Student: The target is Cx9C motif-containing protein 4, mitochondrial, from Pezizomycotina: MGISIEEAVKQDPPCHSKACAIQDCIQKNGFDESKCQQQIDALYACCAEFYRLRGRDARSVSCPKPNLLDLKIKQRKEERESGGGSSPKETKKQ

The starting design is an antibody Fv: VH: QVQLVQSGAEVKKPGASVKVSCKASGYTFGSYYMHWVRQAPGQGLEWMGYIVTFNDYTKYNEKFKGKATMTSDTSASTAYMELSSLRSDDTAVYYCARSPLILMLEFDYWGQGTTVTVSS VL: DIVMTQSPSTLSASVGDRVTITCKASQSGGRRVAWYQQKPGKAPKLLISDADELQSGVPSRFSGSGSGTEFTLTISSLQPDDFATYFCQQDSGGLYTFGQGTKLEIK

The predicted pose of the binder on its target:
Amino acid sequence: MGISIEEAVKQDPPCHSKACAIQDCIQKNGFDESKCQQQIDALYACCAEFYRLRGRDARSVSCPKPNLLDLKIKQRKEERESGGGSSPKETKKQ
Amino acid sequence: QVQLVQSGAEVKKPGASVKVSCKASGYTFGSYYMHWVRQAPGQGLEWMGYIVTFNDYTKYNEKFKGKATMTSDTSASTAYMELSSLRSDDTAVYYCARSPLILMLEFDYWGQGTTVTVSS
Amino acid sequence: DIVMTQSPSTLSASVGDRVTITCKASQSGGRRVAWYQQKPGKAPKLLISDADELQSGVPSRFSGSGSGTEFTLTISSLQPDDFATYFCQQDSGGLYTFGQGTKLEIK
Repeated sequence: MGISIEEAVKQDPPCHSKACAIQDCIQKNGFDESKCQQQIDALYACCAEFYRLRGRDARSVSCPKPNLLDLKIKQRKEERESGGGSSPKETKKQ
Repeated sequence: QVQLVQSGAEVKKPGASVKVSCKASGYTFGSYYMHWVRQAPGQGLEWMGYIVTFNDYTKYNEKFKGKATMTSDTSASTAYMELSSLRSDDTAVYYCARSPLILMLEFDYWGQGTTVTVSS
Repeated sequence: DIVMTQSPSTLSASVGDRVTITCKASQSGGRRVAWYQQKPGKAPKLLISDADELQSGVPSRFSGSGSGTEFTLTISSLQPDDFATYFCQQDSGGLYTFGQGTKLEIK
């Protein structure tokens, strides 16, 4: 939702609007990040594209560093494949 | 070249108020939270709250609601914190510090601190 | 809501020692833990984010570990520049909490 990933990676900082969308969602939902997964997933997708285009040494304040991003995307994929309720609570970021 | 430069030391009497400024440079001001952190003499760090500089949303540590008011002026890249009804136990160094918006816990740049002294 | 309890409160050590500082959270916030170093009269300096991610320019003798409610900061071979006060920090629910600090003193 919002602007496309192609447009968002060109922002300054890259992916800024996707981070802002998460902030807006969290404010509306009592800081319960679990109610903002769609917006968080959209940021991760934008950040993955940013690193693909600019290389893994590139940085954006809106994006987790590449290794953490990879972990988060993998954990999110596993959650969706297992029905969304079985992930360990132990993660690098959450 | 990221810098957070705070206003100078203040000496106040009980009952007065003080407004501390934190001028940011070297980065996009709206891309970060601005936090305020207190350190009383000889004590540890105490988080007071933050302002979201792109929409002016504020989140306070409950302890400081009614004591602290946080604002920002985006055109000046400056955050402010006002303390009201000062008491002697408000004597402390007050820091501003930035962090990325959500998902990451990194106060990577801090202001130099502003000493506020409250004495009769 | 989160209370962060550091131990020890004061640690005396010699140059070359391996030292460990522990931080326990009253509630699990995952691995959202940062560590800061503070020298007298100076603002804190970020050392480690995300429990174990060393910040740029921080010497490799610093490391972090842990998950859930227990986290550690380790200095593998203490140097003179490392005598300072150390703070852990966590966030949860939009709130931020520092540990009470650990003062690392020369023996």

How does it sit?

Tutor: Every structure and binding outcome here is a computer prediction, not a measurement. Numbering runs sequentially along each chain, and residues without a VH or VL label are the target's.

CDR-H3 supplies a hydrophobic core: VH P100 meets target V61, VH L101 meets A19, VH I102 meets I22 and I26, VH L103 meets I40, and VH M104 meets C63 and P64. CDR-H1 and CDR-H2 gather around Q23 on a target helix, while VL R32 and VL E53 form salt bridges with target E33 and K65, respectively.

Student: Would VH S31→R help or hurt the interaction?

Tutor: Hurt, by prediction. This CDR-H1 serine rests against target P13. With the much longer arginine, the candidate has no reliable pose, so the cause is unclear.

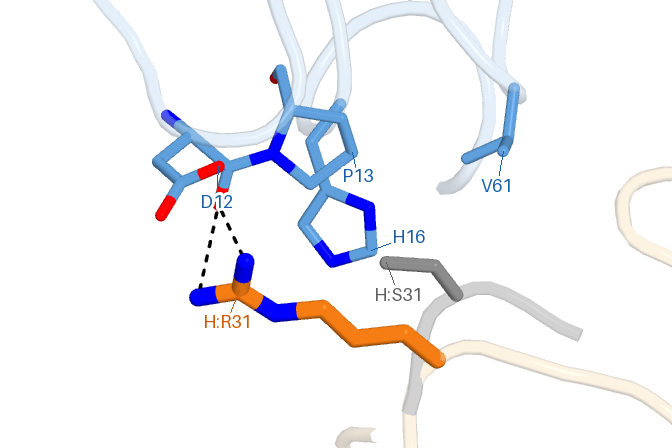
VH S31→R near target P13 and H16, with the old side chain gray, the new one orange and target residues blue. Only one of the repeated predictions is pictured each time, with dashes for its possible hydrogen bonds; a bond that most other predictions lack is treated as absent in the text.

Student: I'm tempted to drop VH Y33→F with VH Y57→F. Would I miss a better binder?

Tutor: No, predicted binding declines. VH Y33 hydrogen-bonds to target Q23, and VH Y57 lies against Q27 and F31. Both swaps remove a hydroxyl, but the pose is uncertain and neither can be blamed alone.

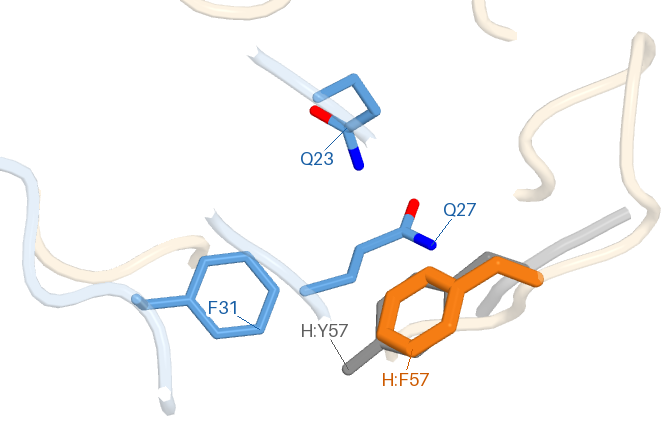
VH Y57→F beside target Q23, Q27 and F31.

Student: Does VH L101→Y with VH L105→G damage the interface?

Tutor: Yes, binding is expected to suffer greatly. VH L101 touches target A19, while VH L105 has no steady partner. No dependable pose emerges; tyrosine might crowd the helix, or glycine might loosen CDR-H3.

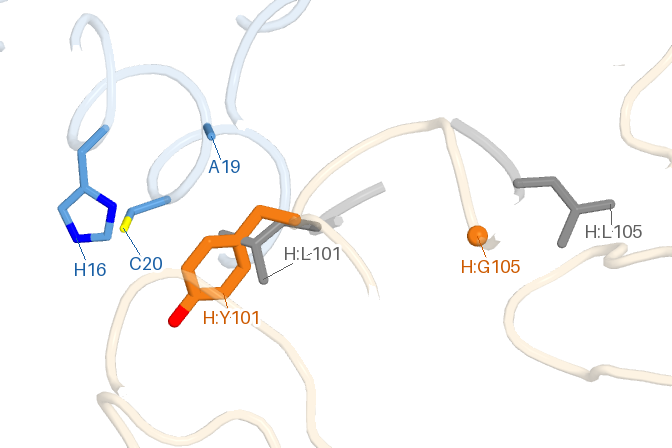
VH L101→Y and VH L105→G with target H16, A19 and C20.

Student: Would VL E53→D help or hurt?

Tutor: Help, in the prediction, making this the best design so far. The CDR-L2 aspartate keeps the salt bridge to target K65 without glutamate's packing against it. Perhaps the shorter acid pairs with lysine at less cost in flexibility.

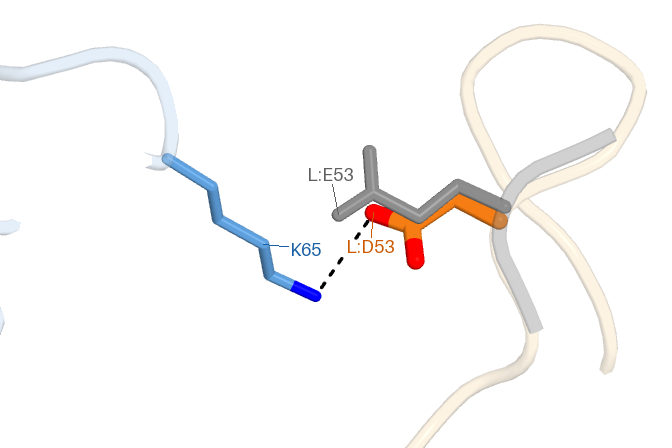
VL E53→D beside target K65.

Student: Would skipping VH P100→Y mean missing a better binder?

Tutor: No, modelled binding falls sharply. Proline touches target V61; tyrosine also reaches P13 and A19 and hydrogen-bonds to H16 and S62. But the binder shifts, separating VH S31 from P13, VH V52 from Q23 and VH F54 from C20. The ring seems to gain its contacts at its neighbours' expense.

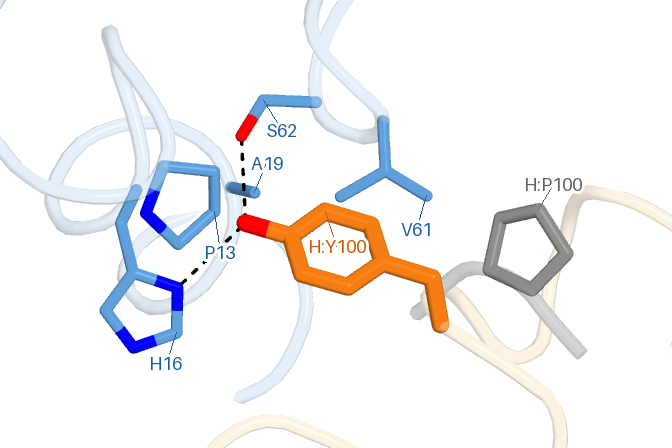
VH P100→Y among target P13, H16, A19, V61 and S62.

Student: Can you tell me whether VH S31→P damages the interface?

Tutor: Yes, predicted binding suffers badly. Serine's contact with target P13 gives way to an uncertain pose. Proline restricts the backbone and removes its amide hydrogen, which may distort CDR-H1.

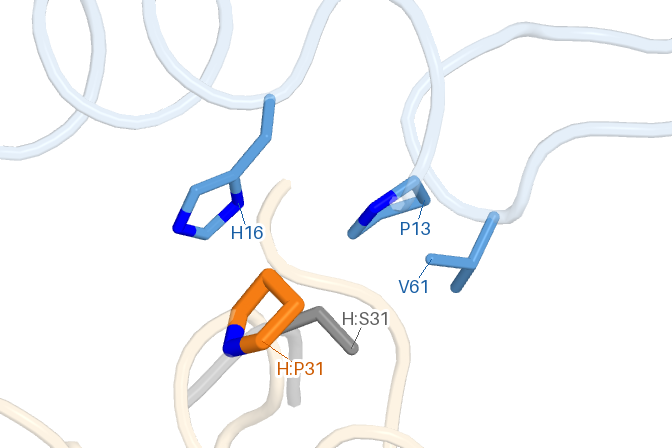
VH S31→P laid onto the earlier pose, near target P13 and H16.

Student: Would VH L105→R with VL R32→Y help or hurt?

Tutor: Hurt, with a large predicted loss. Neither side chain at VH 105 steadily touches the target. The CDR-L1 tyrosine gives up the salt bridge to target E33, and VH L103 leaves I40. The lost charge pair is a plausible cause, though the swaps aren't separated.

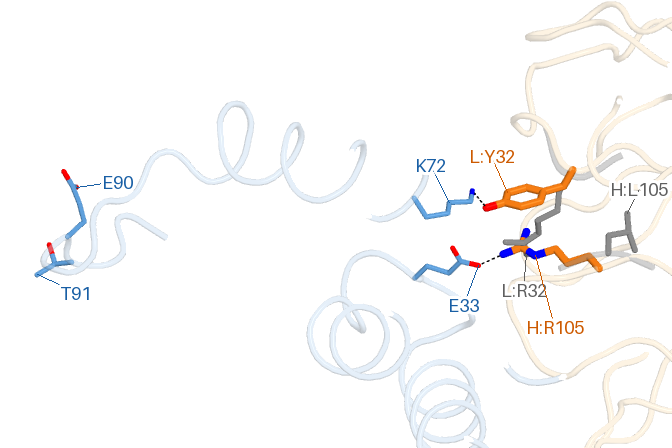
VL R32→Y and VH L105→R with target E33, K72, E90 and T91.

Student: Would I lose anything by dropping VH P100→Y with VL R31→A?

Tutor: No, computed binding is far weaker, with no trustworthy pose. VL R31 has no steady contact in the best design so far. Replacing the proline beside target V61 with tyrosine is costly alone, so that is the likelier cause.

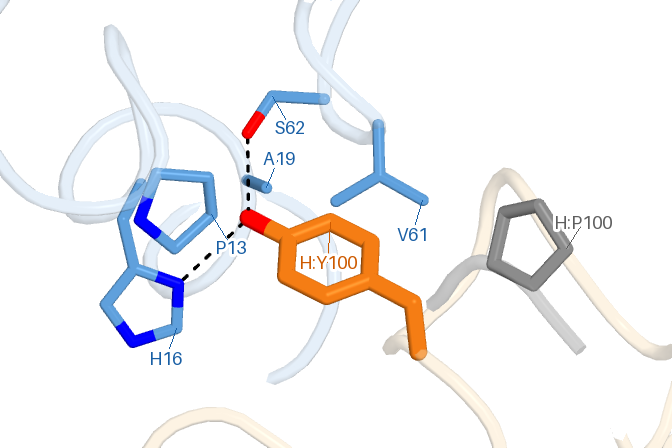
VH P100→Y near target H16, V61 and S62.

Student: Does VL R32→E harm the interface?

Tutor: Yes, binding is predicted to suffer. The bridge to target E33 disappears, glutamate only grazes T91, and VH L103 again leaves I40. This single swap suggests that E33 wants a positive partner.

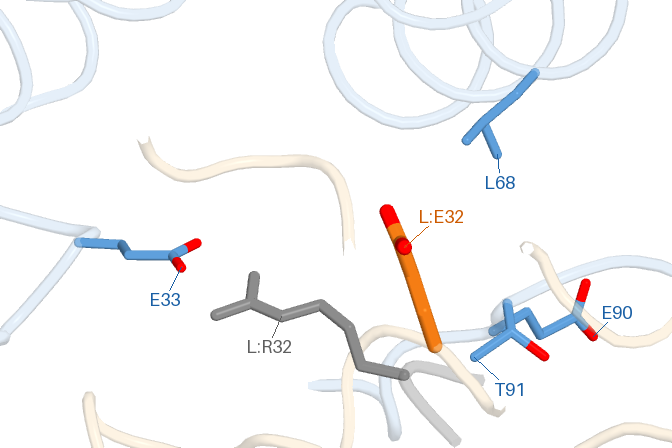
VL R32→E with target E33 and T91.

Student: Would VH V52→K with VL G29→N help or hurt?

Tutor: Hurt badly, the prediction says, and the pose is unresolved. VH V52 in CDR-H2 sits against target Q23, while VL G29 makes no lasting contact. A long, charged lysine may not fit valine's place, though either swap could contribute.

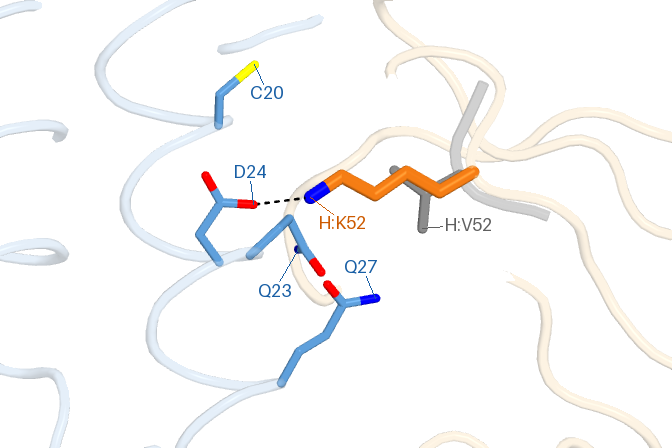
VH V52→K near target C20, Q23, D24 and Q27.

Student: I'm tempted to drop VH Y57→N with VL G30→D. Would I miss a better binder?

Tutor: Yes, keep it; predicted binding improves, and it becomes the best design so far. Asparagine gives up target F31, stays against Q27 and hydrogen-bonds to Q23. The aspartate only brushes target K89 and E90.

As the binder shifts, VH N55 moves its hydrogen bond from Q27 to Q23, the VH T58 backbone bonds to Q27, and VH L101 reaches C20. VH Y33 loses its bond to Q23, and VH I102 leaves I22. A small amide may suit these glutamines, but neither swap earns sole credit.

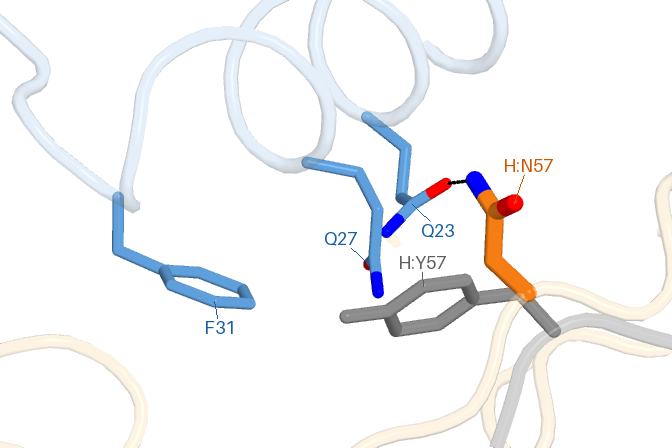
VH Y57→N beside target Q23, Q27 and F31.

Student: On this background, does VH S31→R damage the interface?

Tutor: No, binding is expected to hold. Serine here touches target P13 and hydrogen-bonds to H16; arginine lies against both and bonds to the D12 backbone. VL D50 gains L68, but VH T28 loses P13, VH F54 loses Q23 and VH L101 loses C20. The swap isn't kept, though its effect evidently depends on background.

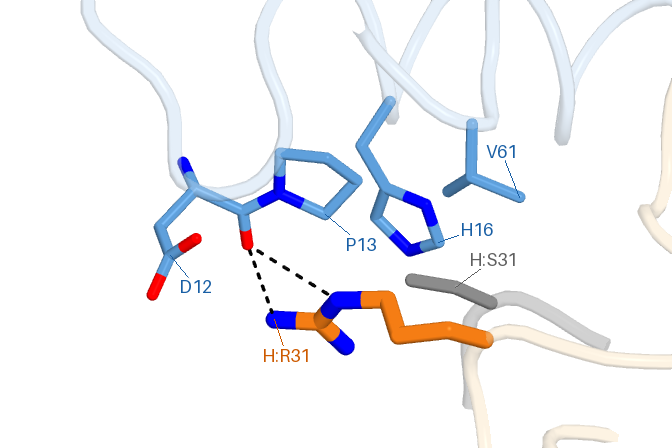
VH S31→R near target D12, P13 and H16.

Student: Would VH S31→D with VH T58→M help or hurt?

Tutor: Neither, really, by prediction, so neither is kept. Aspartate preserves the contact with target P13 and the bond to H16. VH 58 bonds to Q27 through its backbone, which may explain why methionine is tolerated.

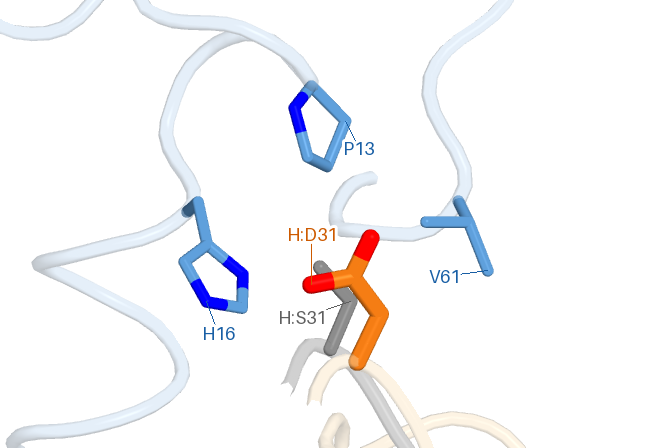
VH S31→D near target P13 and H16.

Student: If I leave out VH V52→D, do I miss a better binder?

Tutor: No, predicted binding drops steeply, and no convincing pose remains. Valine lies against target Q23, and burying a charge there is probably costly, which would also fit the lysine candidate.

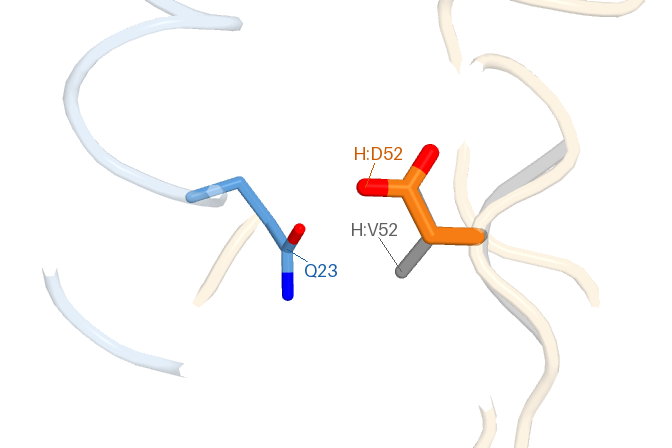
VH V52→D laid onto the earlier pose, beside target Q23.

Student: Can you tell whether VH Y33→L damages the interface?

Tutor: No, it is predicted to benefit binding, giving a new best design so far. Tyrosine presses against target Q23, whereas leucine hardly reaches it. The binder resettles: VH Y50 and the VH L101 backbone take over hydrogen bonding to Q23 from VH N55 and VH N57, and VH I102 regains I22. The smaller side chain may let its neighbours fit better.

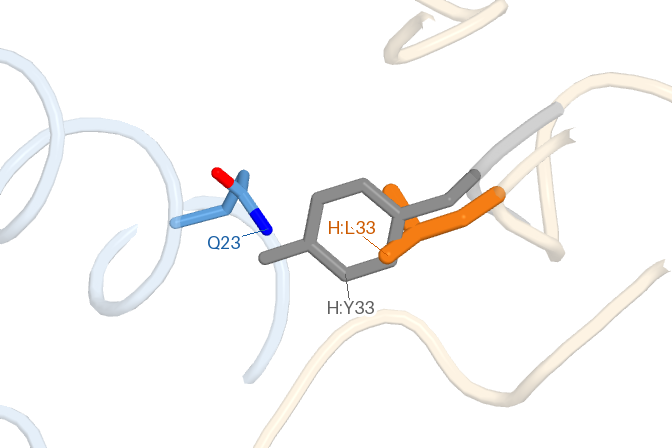
VH Y33→L beside target Q23.

Student: Would VH M104→P help or hurt?

Tutor: Hurt severely, as modelled. Methionine lies against target C63 and P64, while proline holds neither. VH L103 moves from I40 to P64, and Q23 loses its bond to VH Y50 and its contact with VH V52. Proline probably both lacks the reach and reshapes CDR-H3.

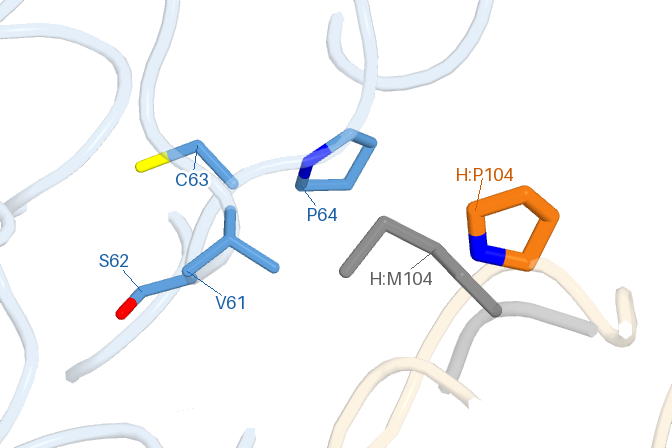
VH M104→P near target C63 and P64.

Student: Would dropping VH L33→H with VL R32→H cost me a better binder?

Tutor: No, expected binding declines greatly. VH H33 hydrogen-bonds to target Q23, but VH L101 loses its backbone bond there and its contact with C20. VL H32, probably mostly neutral, makes no bridge to E33, while VL D30 loses a salt bridge with K72 and sits near the like-charged E33. Either swap could be responsible.

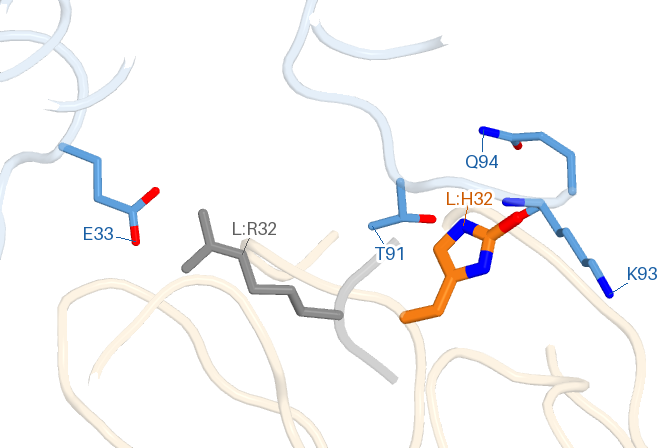
VL R32→H with target E33 and T91.

Student: Which design is best overall?

Tutor: The one carrying VH Y33→L, VH Y57→N, VL G30→D and VL E53→D. It has a confidently modelled interface and is predicted to bind far better than the start: VH: QVQLVQSGAEVKKPGASVKVSCKASGYTFGSYLMHWVRQAPGQGLEWMGYIVTFNDNTKYNEKFKGKATMTSDTSASTAYMELSSLRSDDTAVYYCARSPLILMLEFDYWGQGTTVTVSS VL: DIVMTQSPSTLSASVGDRVTITCKASQSGDRRVAWYQQKPGKAPKLLISDADDLQSGVPSRFSGSGSGTEFTLTISSLQPDDFATYFCQQDSGGLYTFGQGTKLEIK

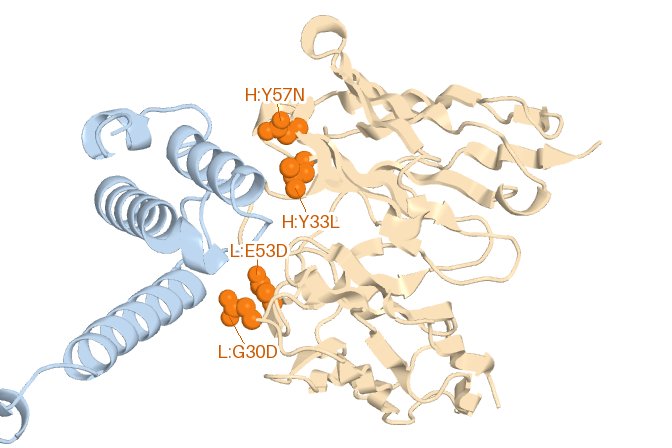
The final complex, with the target pale blue, the binder pale orange and the changed side chains as orange spheres.

Student: What does this target want from a binder?

Tutor: The predictions favor a hydrophobic CDR-H3, with VH P100 against target V61, aliphatic side chains at VH 101 to 103 covering A19, C20, I22, I40 and Y44, and VH M104 reaching C63 and P64.

Around target Q23, they favor nonpolar VH V52 and VH F54, with leucine at VH 33 and hydrogen bonds from VH Y50 and the VH L101 backbone. In VL, they favor complementary charges: VL R32 for target E33 and the short acid VL D53 for K65. VL D30 pairs with K72 and VH N57 lies against Q27, though those two swaps are supported only together.

They disfavor charge at VH 52, proline at VH 31 or VH 104, tyrosine at VH 100, and losing the arginine at VL 32. Extra contacts at one position appear to be worth little if they displace the rest of the interface.